# Reshaping a nanobody's interface with a Parapedobacter DUF4397 protein

The starting design is a 125-residue nanobody that lays CDR2 and CDR3 across the strands and neighbouring loops of a DUF4397 domain-containing protein from Parapedobacter. Every structure and binding outcome here is computed, not measured.

Target, possibly one domain of the protein: MKKLMLLMLGGAMVATSAVAKEPQTQTAAKPDETALNKAYDEKMDAAALANGTLWGISNLSVGVYITAINTSTSQTYNLVVPANSTGAPSVSLPTGTYDISVSTSSVFANIYISDDDDSYTVNNVYYHTFYNITISNIAATVVAVSYP

Starting nanobody: QVQLQESGGGLVQAGGSLRLSCAASGHTSSIKATGWFRQAPGKEREFVGAIIWRVGVTSYADSVKDRFTISRDNAKNTVYLEMNNLKPEDTAVYYCAAMTKFTGRFSNPDAYDYWGQGTQVTVSS

Here is the predicted structure of the unmutated complex.
């Protein structure tokens, strides 16, 4: 199924704004397009391939706050994992290299991060920054948090 | 190559409990997460829950949270699904699956590279 991006008229300006805020709904099918929309679809396909996914998953009874800052552009993306979450909320963000900070609401925790190639765990912290983490379009970058 | 084998299925009365096992063998160092799925006759395969191996963090479908618990025994390369307060609607074939890269959501069967053959759970009223 071809992913039909949100209507991002205005070229680069619209694409940057919509991508930075996260596309909502993740999954709903979009209407068909005309032949003139073929070029538009190819631009949207390129933008989709230029994005990766960051997810958060937590077994803590407090909120977990994740901030990803692109090391080249300084663009910032935020992801909140609510207290007592049983899901895995996510944000879409451009592929690239990021510094990713994780705050566990002053509760000591073990924090795991995995990207395409590597994974890291830090133990018994309530705040940590992982430097130079890859956001790719091959696999999601995952932050997972548990009690020590 | 990874091989998965479920066990522990059977017949249980409503309100009862059952523990399923998913034993992994082969190249188990490649496994990042195990998911549990179930499929009742005539229905699509439904996500139950998942566990990330290295850190033990779990995620559950809303329909089973508070009743089901997923855990892992590192020494045995085995993941468990403990099912409590079982209901007739929990009747299904239960499958475990392994994800070696986070290529999709835990709830998406297509993100899982390896699958077990399934074990039947039947909950009588």
């Amino acid at each position: 199924m071809k992913k039909l991006m949100l209507l991002m008229l205005g070229g680069a300006m619209v694409a940057t704004s919509a991508v930075a805020k996260e596309p909502q709904t993740q999954t709903a099918a979009k209407p068909d397009e005309t032949a003139l929309n073929k070029a538009y679809d190819e631009k949207m396909d390129a933008a989709a391939l230029a994005n990766g996914t960051l997810w958060g998953i937590s077994n803590l009874s407090v909120g977990v706050y994740i901030t990803a800052i692109n090391t080249s552009t300084s663009q910032t993306y935020n992801l909140v994992v609510p207290a007592n979450s049983t899901g895995a909320p996510s944000v879409s963000l451009p592929t690239g290299t990021y510094d990713i900070s994780v705050s566990t609401s002053s509760v000591f925790a073990n924090i795991y991060i995995s990207d395409d190639d590597d994974s890291y765990t830090v133990n018994n912290v309530y705040y940590h920054t992982f430097y130079n983490i890859t956001i790719s379009n091959i696999a999601a970058t995952v932050v997972a948090v548990s009690y020590p | 190559q990874v091989q998965l084998q479920e066990s522990g299925g059977g017949l249980v009365q409503a309100g009862g409990s059952l523990r399923l096992s998913c034993a992994a063998s082969g190249h188990t160092s490649s496994i990042k997460a195990t998911g549990w799925f179930r499929q009742a006759p005539g229905k699509e395969r439904e996500f139950v829950g998942a566990i990330i191996w290295r850190v033990g963090v779990t995620s559950y479908a809303d329909s089973v949270k508070d009743r089901f618990t997923i855990s892992r025994d590192n020494a045995k390369n085995t993941v468990y699904l403990e099912m409590n307060n079982l209901k007739p609607e929990d009747t299904a074939v239960y499958y475990c699956a392994a994800m070696t890269k986070f290529t999709g959501r835990f709830s998406n069967p297509d993100a899982y590279d390896y699958w077990g053959q399934g074990t039947q759970v039947t909950v009588s009223s």

Numbering is sequential along each chain, with no antibody scheme. In CDR2, Ile52, Arg54 and Val55 gather around target Tyr112, while Val57 rests on target Ile57 and the strand from Ala144 to Ser146. In CDR3, Phe102, Arg105 and Phe106 meet target Trp55. Each mutant is built on and compared with the baseline, the best design so far.

## Thr58 to Leu and Phe106 to Trp

Binder Thr58 hydrogen-bonds to target Asn59 through both backbone and side chain, and Phe106 lies against target Trp55 and Ile57. Replacing both is a large predicted loss, and the nanobody cannot be placed reliably. Leucine lacks the hydroxyl and tryptophan may be too bulky, but their effects cannot be separated.

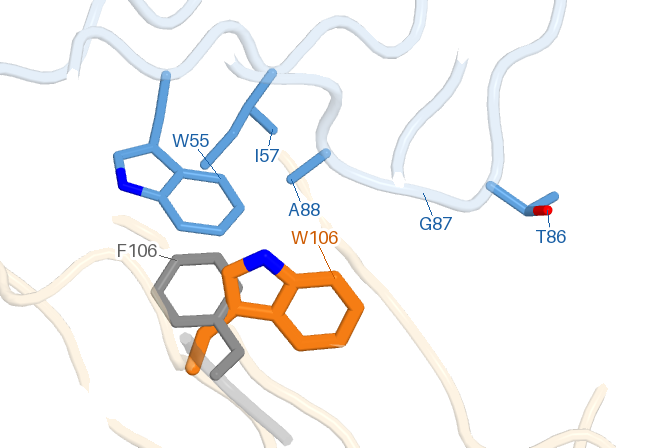
Phe106 to Trp, with the old side chain gray, the new one orange, and target Trp55, Ile57 and Thr86 to Ala88 blue. Here and below, any dashes link polar atoms that lie close in one sampled model; the text counts only contacts that most of the models share.

## Ser107 to Asp

Ser107, in CDR3, has no persistent contact with the target. The aspartate mutant comes out behind in the prediction. Asp107 finds no partner either, and binder Arg105 loses its hydrogen bond to the backbone of target Ala88, so the charge may be disturbing the loop.

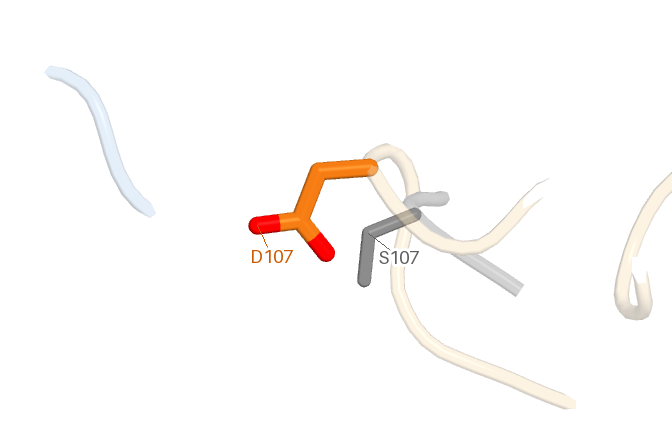
Ser107 to Asp, with no target residue near enough to draw.

## Ser59 to Thr

Binder Ser59 hydrogen-bonds to the backbone of target Thr86. Threonine is predicted to be harmless but no improvement, so serine stays. The bond survives, as one expects when the hydroxyl is kept, and binder Arg54 gains a hydrogen bond to target Thr121.

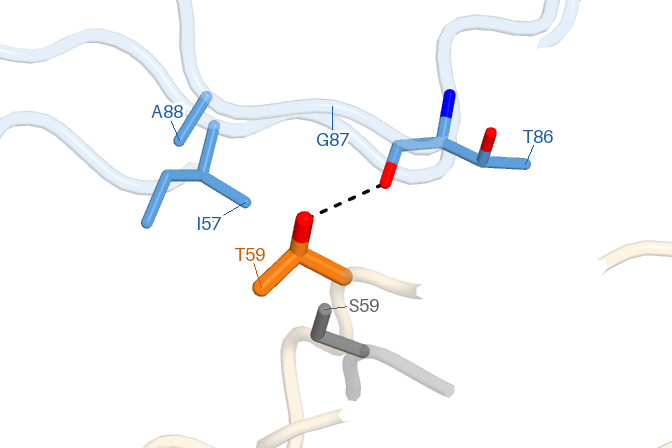
Ser59 to Thr beside target Ile57, Thr86, Gly87 and Ala88.

## Ile52 to Leu and Val57 to Arg

Binder Ile52 touches target Tyr112, and Val57 sits on target Ile57, Ala144, Val145 and Ser146. This mutant falls far behind in the prediction, with no dependable binding mode. A long, charged arginine probably suits valine's largely nonpolar seat poorly, though the leucine may contribute.

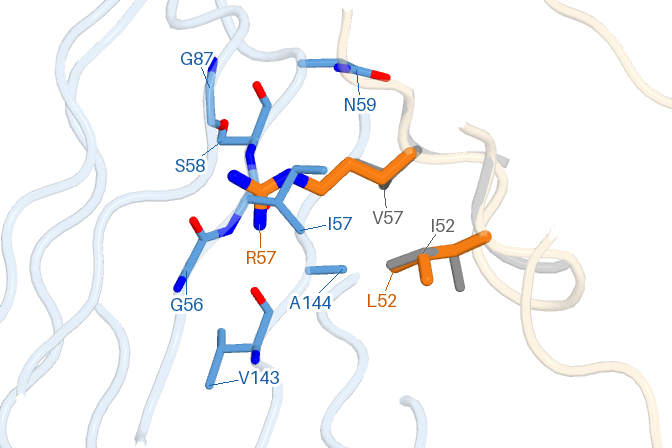
Val57 to Arg and Ile52 to Leu, overlaid on the earlier pose near target Ile57, Asn59 and Ala144.

## Phe106 to Asn

The ring of binder Phe106 spans target Trp55 and Ile57. Asparagine is a predicted loss. It still reaches Trp55 but leaves Ile57, and although binder Ile52 now touches target Ile57 and binder Val57 touches target Ser58, these contacts apparently do not make up for the ring.

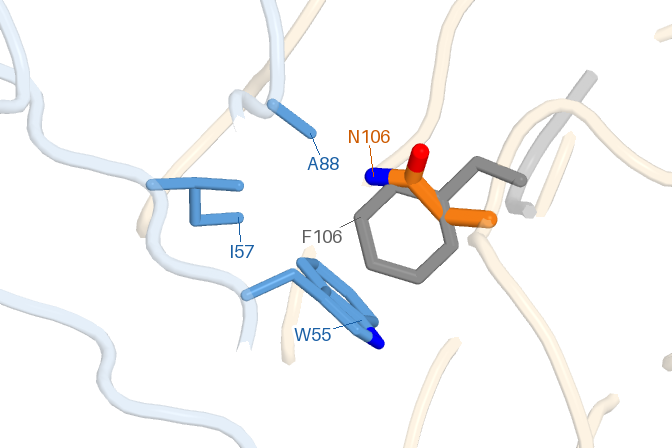
Phe106 to Asn beside target Trp55, Ile57 and Ala88.

## Phe106 to Tyr

This replacement adds a hydroxyl to the same ring on target Trp55 and Ile57. It is predicted to be very harmful, and no convincing complex emerges. Since the smaller, polar asparagine costs less, the trouble may be a lack of room at the ring's tip as well as polarity.

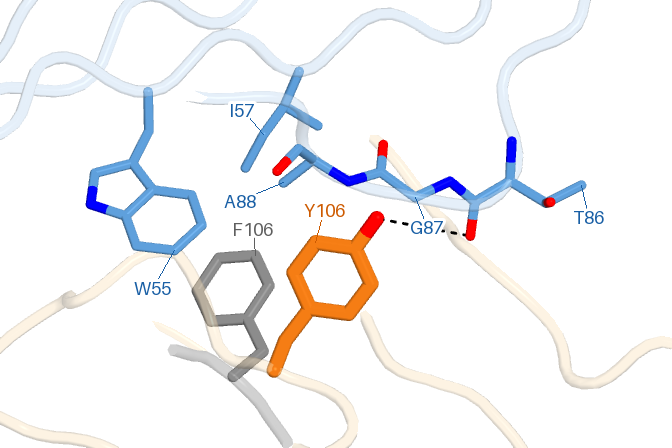
Phe106 to Tyr with target Trp55, Ile57 and Thr86 to Ala88.

## Arg54 to Ala

Binder Arg54 leans on target Tyr112 and hydrogen-bonds to target Ser119. Alanine comes out ahead in the prediction, and this mutant becomes the baseline. Ala54 keeps the Tyr112 contact and gives up the bond. Perhaps ordering a flexible arginine costs more than that bond repays, but the contacts alone do not explain the gain.

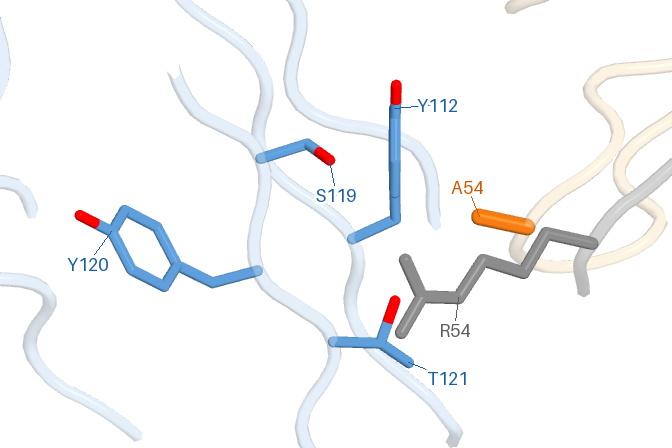
Arg54 to Ala near target Tyr112, Ser119, Tyr120 and Thr121.

## Ser107 to Asp alongside Ala54

In the new baseline, binder Ser107 touches target Asp32. Aspartate is again predicted to be harmful. That contact disappears and the nanobody shifts, breaking the hydrogen bonds from binder Lys101 to target Asp116 and from binder Arg105 to target Ala88 and Ser90. Repulsion from target Asp32 and Glu33 is plausible in this arrangement of the loop.

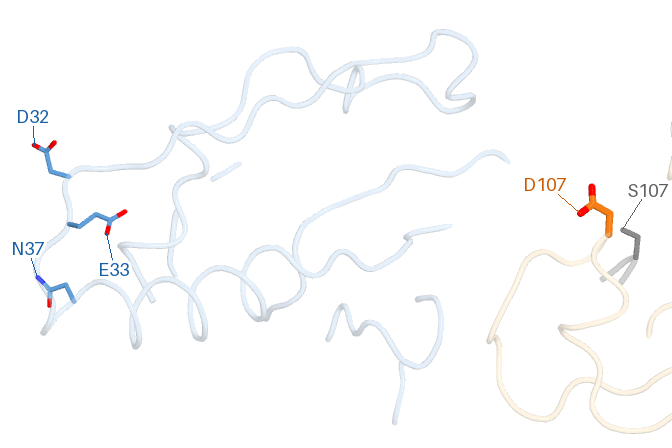
Ser107 to Asp near target Asp32, Glu33 and Asn37.

## Gly104 to Thr and Phe106 to Asn

Binder Gly104 grazes target Tyr40 and Trp55, while Phe106 here rests on target Ile57. Together the replacements give a large predicted loss. Thr104 only brushes Trp55 and Asn106 settles against it; binder Arg105 leaves that ring, and Lys101 loses its bond to target Asp116. Asn106 was already unfavorable on the starting design, so the threonine's share is uncertain.

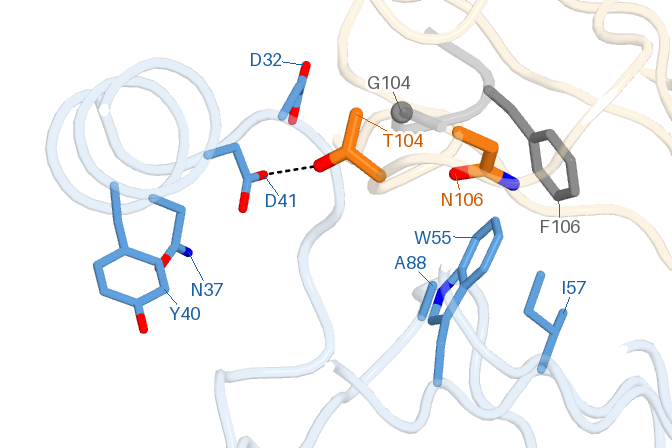
Phe106 to Asn and Gly104 to Thr, with target residues including Tyr40, Trp55 and Ile57.

## Phe102 to Gly

Binder Phe102 nestles among target Trp55, Tyr112, Ser114 and Val142, its backbone hydrogen-bonded to that of target Ala140. Glycine comes out far behind in the prediction and leaves the docking uncertain. Removing the side chain probably both empties this hollow and loosens CDR3.

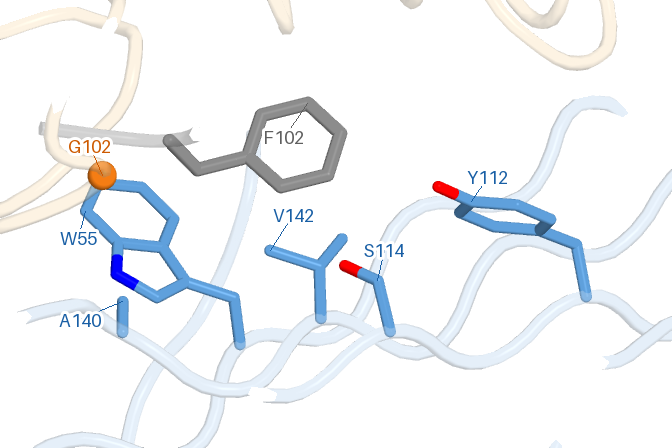
Phe102 to Gly among target Trp55, Tyr112, Ser114, Ala140 and Val142.

## Gly104 to Arg

Binder Gly104 makes only glancing contact with target Tyr40 and Trp55. Putting arginine there is a predicted loss, even though it reaches target Asp41. The loop may need the compactness or backbone freedom of glycine more than an added contact.

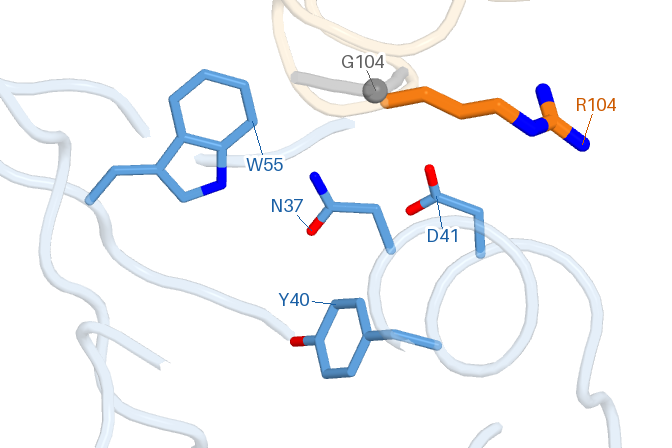
Gly104 to Arg near target Asn37, Tyr40, Asp41 and Trp55.

## Phe102 to Ile

Here a branched aliphatic side chain replaces the binder ring lying among target Trp55, Tyr112, Ser114 and Val142. The predicted loss is large. Ile102 misses Trp55 and loses the backbone bond to target Ala140. The nanobody moves, and hydrogen bonds from its Lys32 and Arg105 break. Hydrophobicity alone seems insufficient without the ring's reach and flat shape.

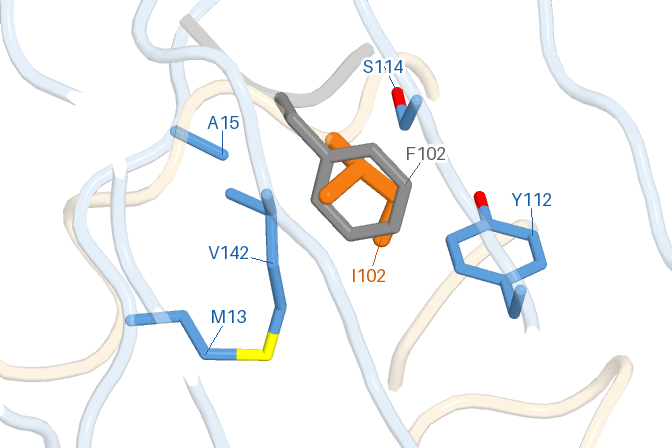
Phe102 to Ile, with the old binder overlaid on the new pose near target Tyr112, Ser114 and Val142.

## Thr103 to Ser and Gly104 to Phe

Binder Thr103 skims target Tyr40, Ile138 and Ala139, and Gly104 skims target Tyr40 and Trp55. The pair is predicted to be very harmful, yielding no trustworthy placement. Crowding at position 104 would fit the other mutants there, but an effect of the serine cannot be excluded.

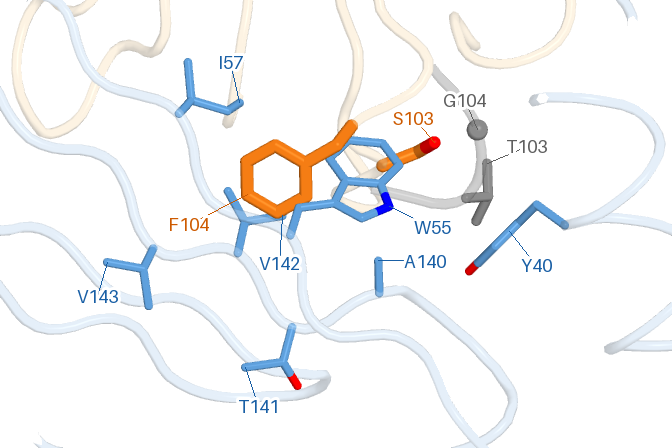
Gly104 to Phe and Thr103 to Ser, overlaid on the earlier pose near target Tyr40, Trp55 and Ala140 to Val143.

## Arg105 to Phe and Ser107 to Asp

Binder Arg105 lies against target Asn37 and Trp55 and hydrogen-bonds to target Ser90 and the Ala88 backbone; Ser107 touches target Asp32. The combination is a predicted gain, and both replacements enter the baseline.

The nanobody shifts, with Phe105 against target Trp55 and Ala88 and Asp107 lacking a stable partner. Binder Lys32 gains a bond to the backbone of target Asp115, while Lys101 loses its bond to target Asp116. Because Asp107 alone was unfavorable on the same baseline, the phenylalanine probably drives the gain, perhaps through aromatic packing, although it is never tested without the aspartate.

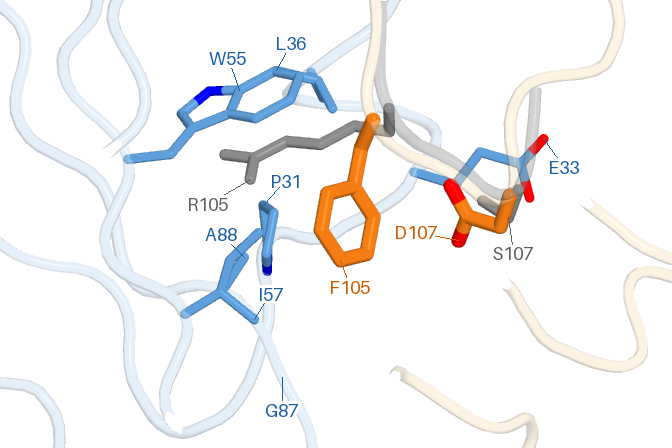
Arg105 to Phe and Ser107 to Asp, with target residues including Pro31, Glu33, Trp55 and Ala88.

## Ser59 to Tyr

Binder Ser59 now scarcely reaches target Thr86. Tyrosine is predicted to be helpful and is carried forward. It covers target Ile57 and Gly87, while binder Phe106 gives up its Ile57 contact. The larger side chain seems to fill space that serine and threonine leave open.

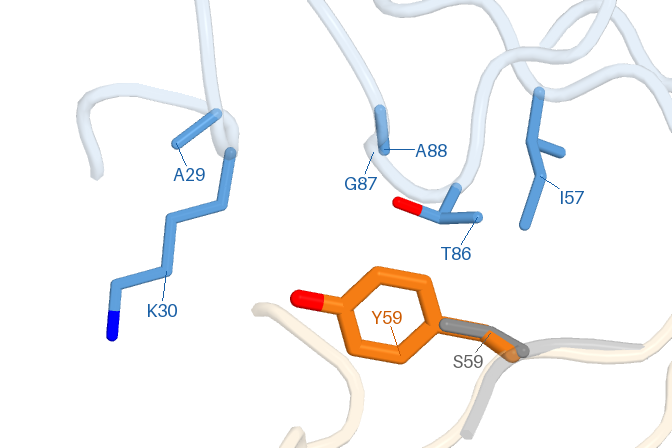
Ser59 to Tyr near target Ala29, Lys30, Ile57 and Thr86 to Ala88.

## Lys101 to Asn and Asp107 to Glu

In this baseline, binder Lys101 bonds to the backbone of target Asp116 and forms a salt bridge with target Asp117. Binder Asp107 pairs with target Lys30 but lies near the like charge of target Glu33. The replacements come out level in the prediction and are not kept. Asn101 retains the backbone bond and touches target Ala139, while Glu107 keeps the Lys30 bridge. Relief from Glu33 may offset the lost Asp117 bridge, or both changes may matter little.

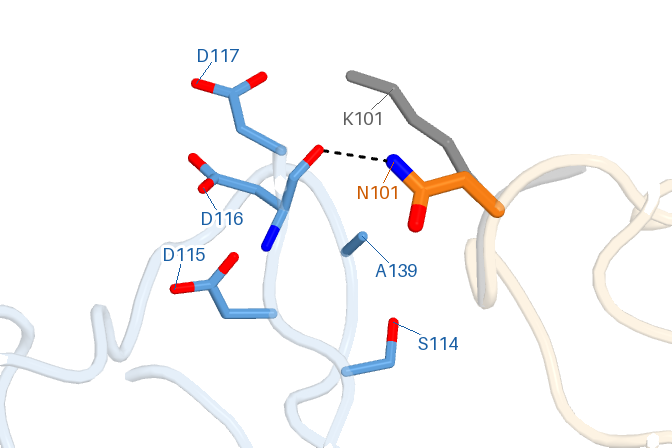
Lys101 to Asn beside target Ser114 to Asp117 and Ala139.

## Phe102 to Ser

Binder Phe102 still occupies the hollow formed by target Trp55, Tyr112, Ser114 and Val142. Serine brings a large predicted loss. It keeps the backbone bond to target Ala140 and adds a bond to target Asp115, but the ring's packing is gone. The nanobody shifts, its Phe106 reaching target Ile57 and Val142 while its Lys32 hydrogen bonds and Lys101 salt bridge break. A polar contact appears a poor substitute for filling the hollow.

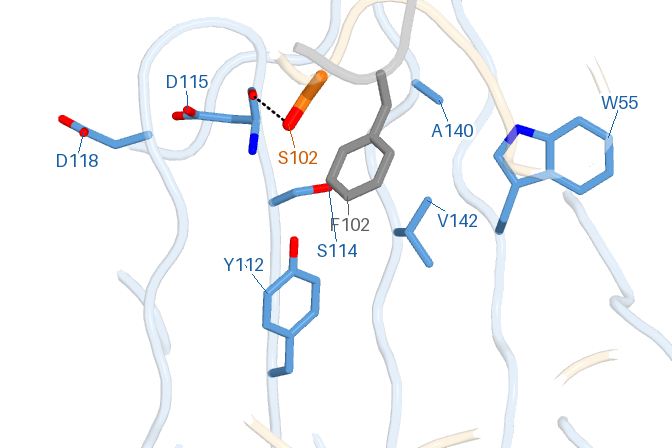
Phe102 to Ser, with target residues including Trp55, Tyr112, Asp115 and Val142.

## Tyr59 to Phe

Binder Tyr59 covers target Ile57 and Gly87, and this replacement removes only its hydroxyl. The mutant comes out far behind in the prediction. Phe59 holds Ile57 but loses Gly87; elsewhere, CDR2 gains some packing and binder Lys101 switches its salt bridge from target Asp117 to Asp116. The hydroxyl may help seat the ring, but it shows no hydrogen bond to the target, and the contacts do not explain so large a loss.

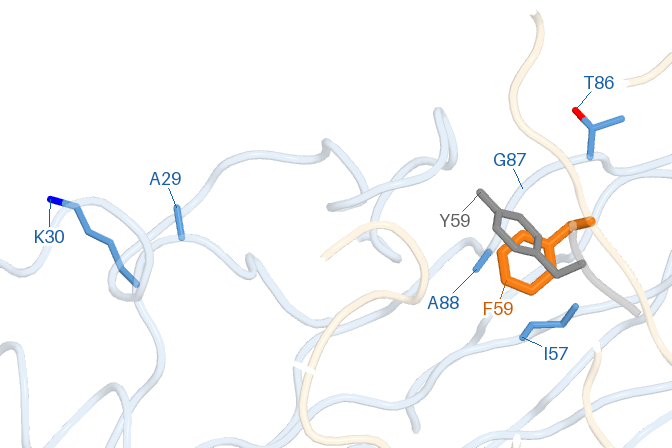
Tyr59 to Phe near target Ala29, Lys30, Ile57 and Thr86 to Ala88.

## The design with Ala54, Tyr59, Phe105 and Asp107

The best design carries Arg54 to Ala, Ser59 to Tyr, Arg105 to Phe and Ser107 to Asp. It comes out far ahead of the start in the prediction, with a confidently modelled interface.

Final nanobody: QVQLQESGGGLVQAGGSLRLSCAASGHTSSIKATGWFRQAPGKEREFVGAIIWAVGVTYYADSVKDRFTISRDNAKNTVYLEMNNLKPEDTAVYYCAAMTKFTGFFDNPDAYDYWGQGTQVTVSS

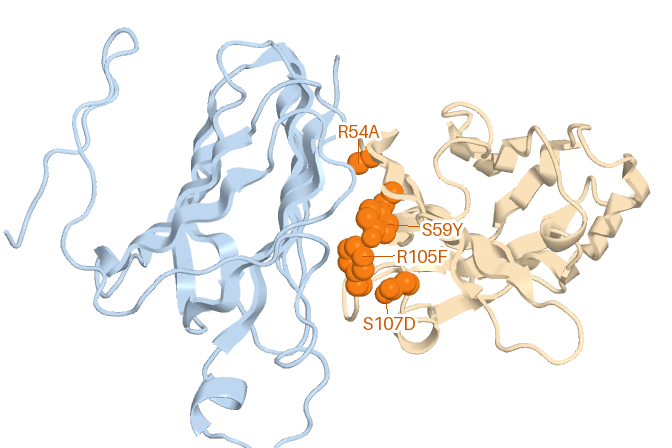
The final complex, with the target pale blue, the binder pale orange and side chains that differ from the start as orange spheres.

## What this target wants from a binder

The predictions favor a cluster of phenylalanines around target Trp55. Binder Phe102 is the clearest anchor, since glycine, isoleucine and serine all bring large predicted losses. Phe106 is preferred to both asparagine and tyrosine, and Phe105, introduced with Asp107, extends the final interface over target Lys30, Pro31, Glu33 and Ala88.

In CDR2 they favor nonpolar residues around target Tyr112, with alanine sufficient at binder position 54, and a tyrosine, hydroxyl included, at position 59 over target Ile57 and Gly87. Binder Val57 on the strands and Thr58 against target Asn59 look worth keeping, though each was changed only in a pair. At the polar rim, binder Lys32 bonds to target Ser114 and Asp115, and positions 101 and 107 accept either lysine with aspartate or asparagine with glutamate.

The predictions argue against removing the ring at binder position 102, enlarging Phe106, adding a side chain at Gly104, or introducing Asp107 while position 105 is still arginine.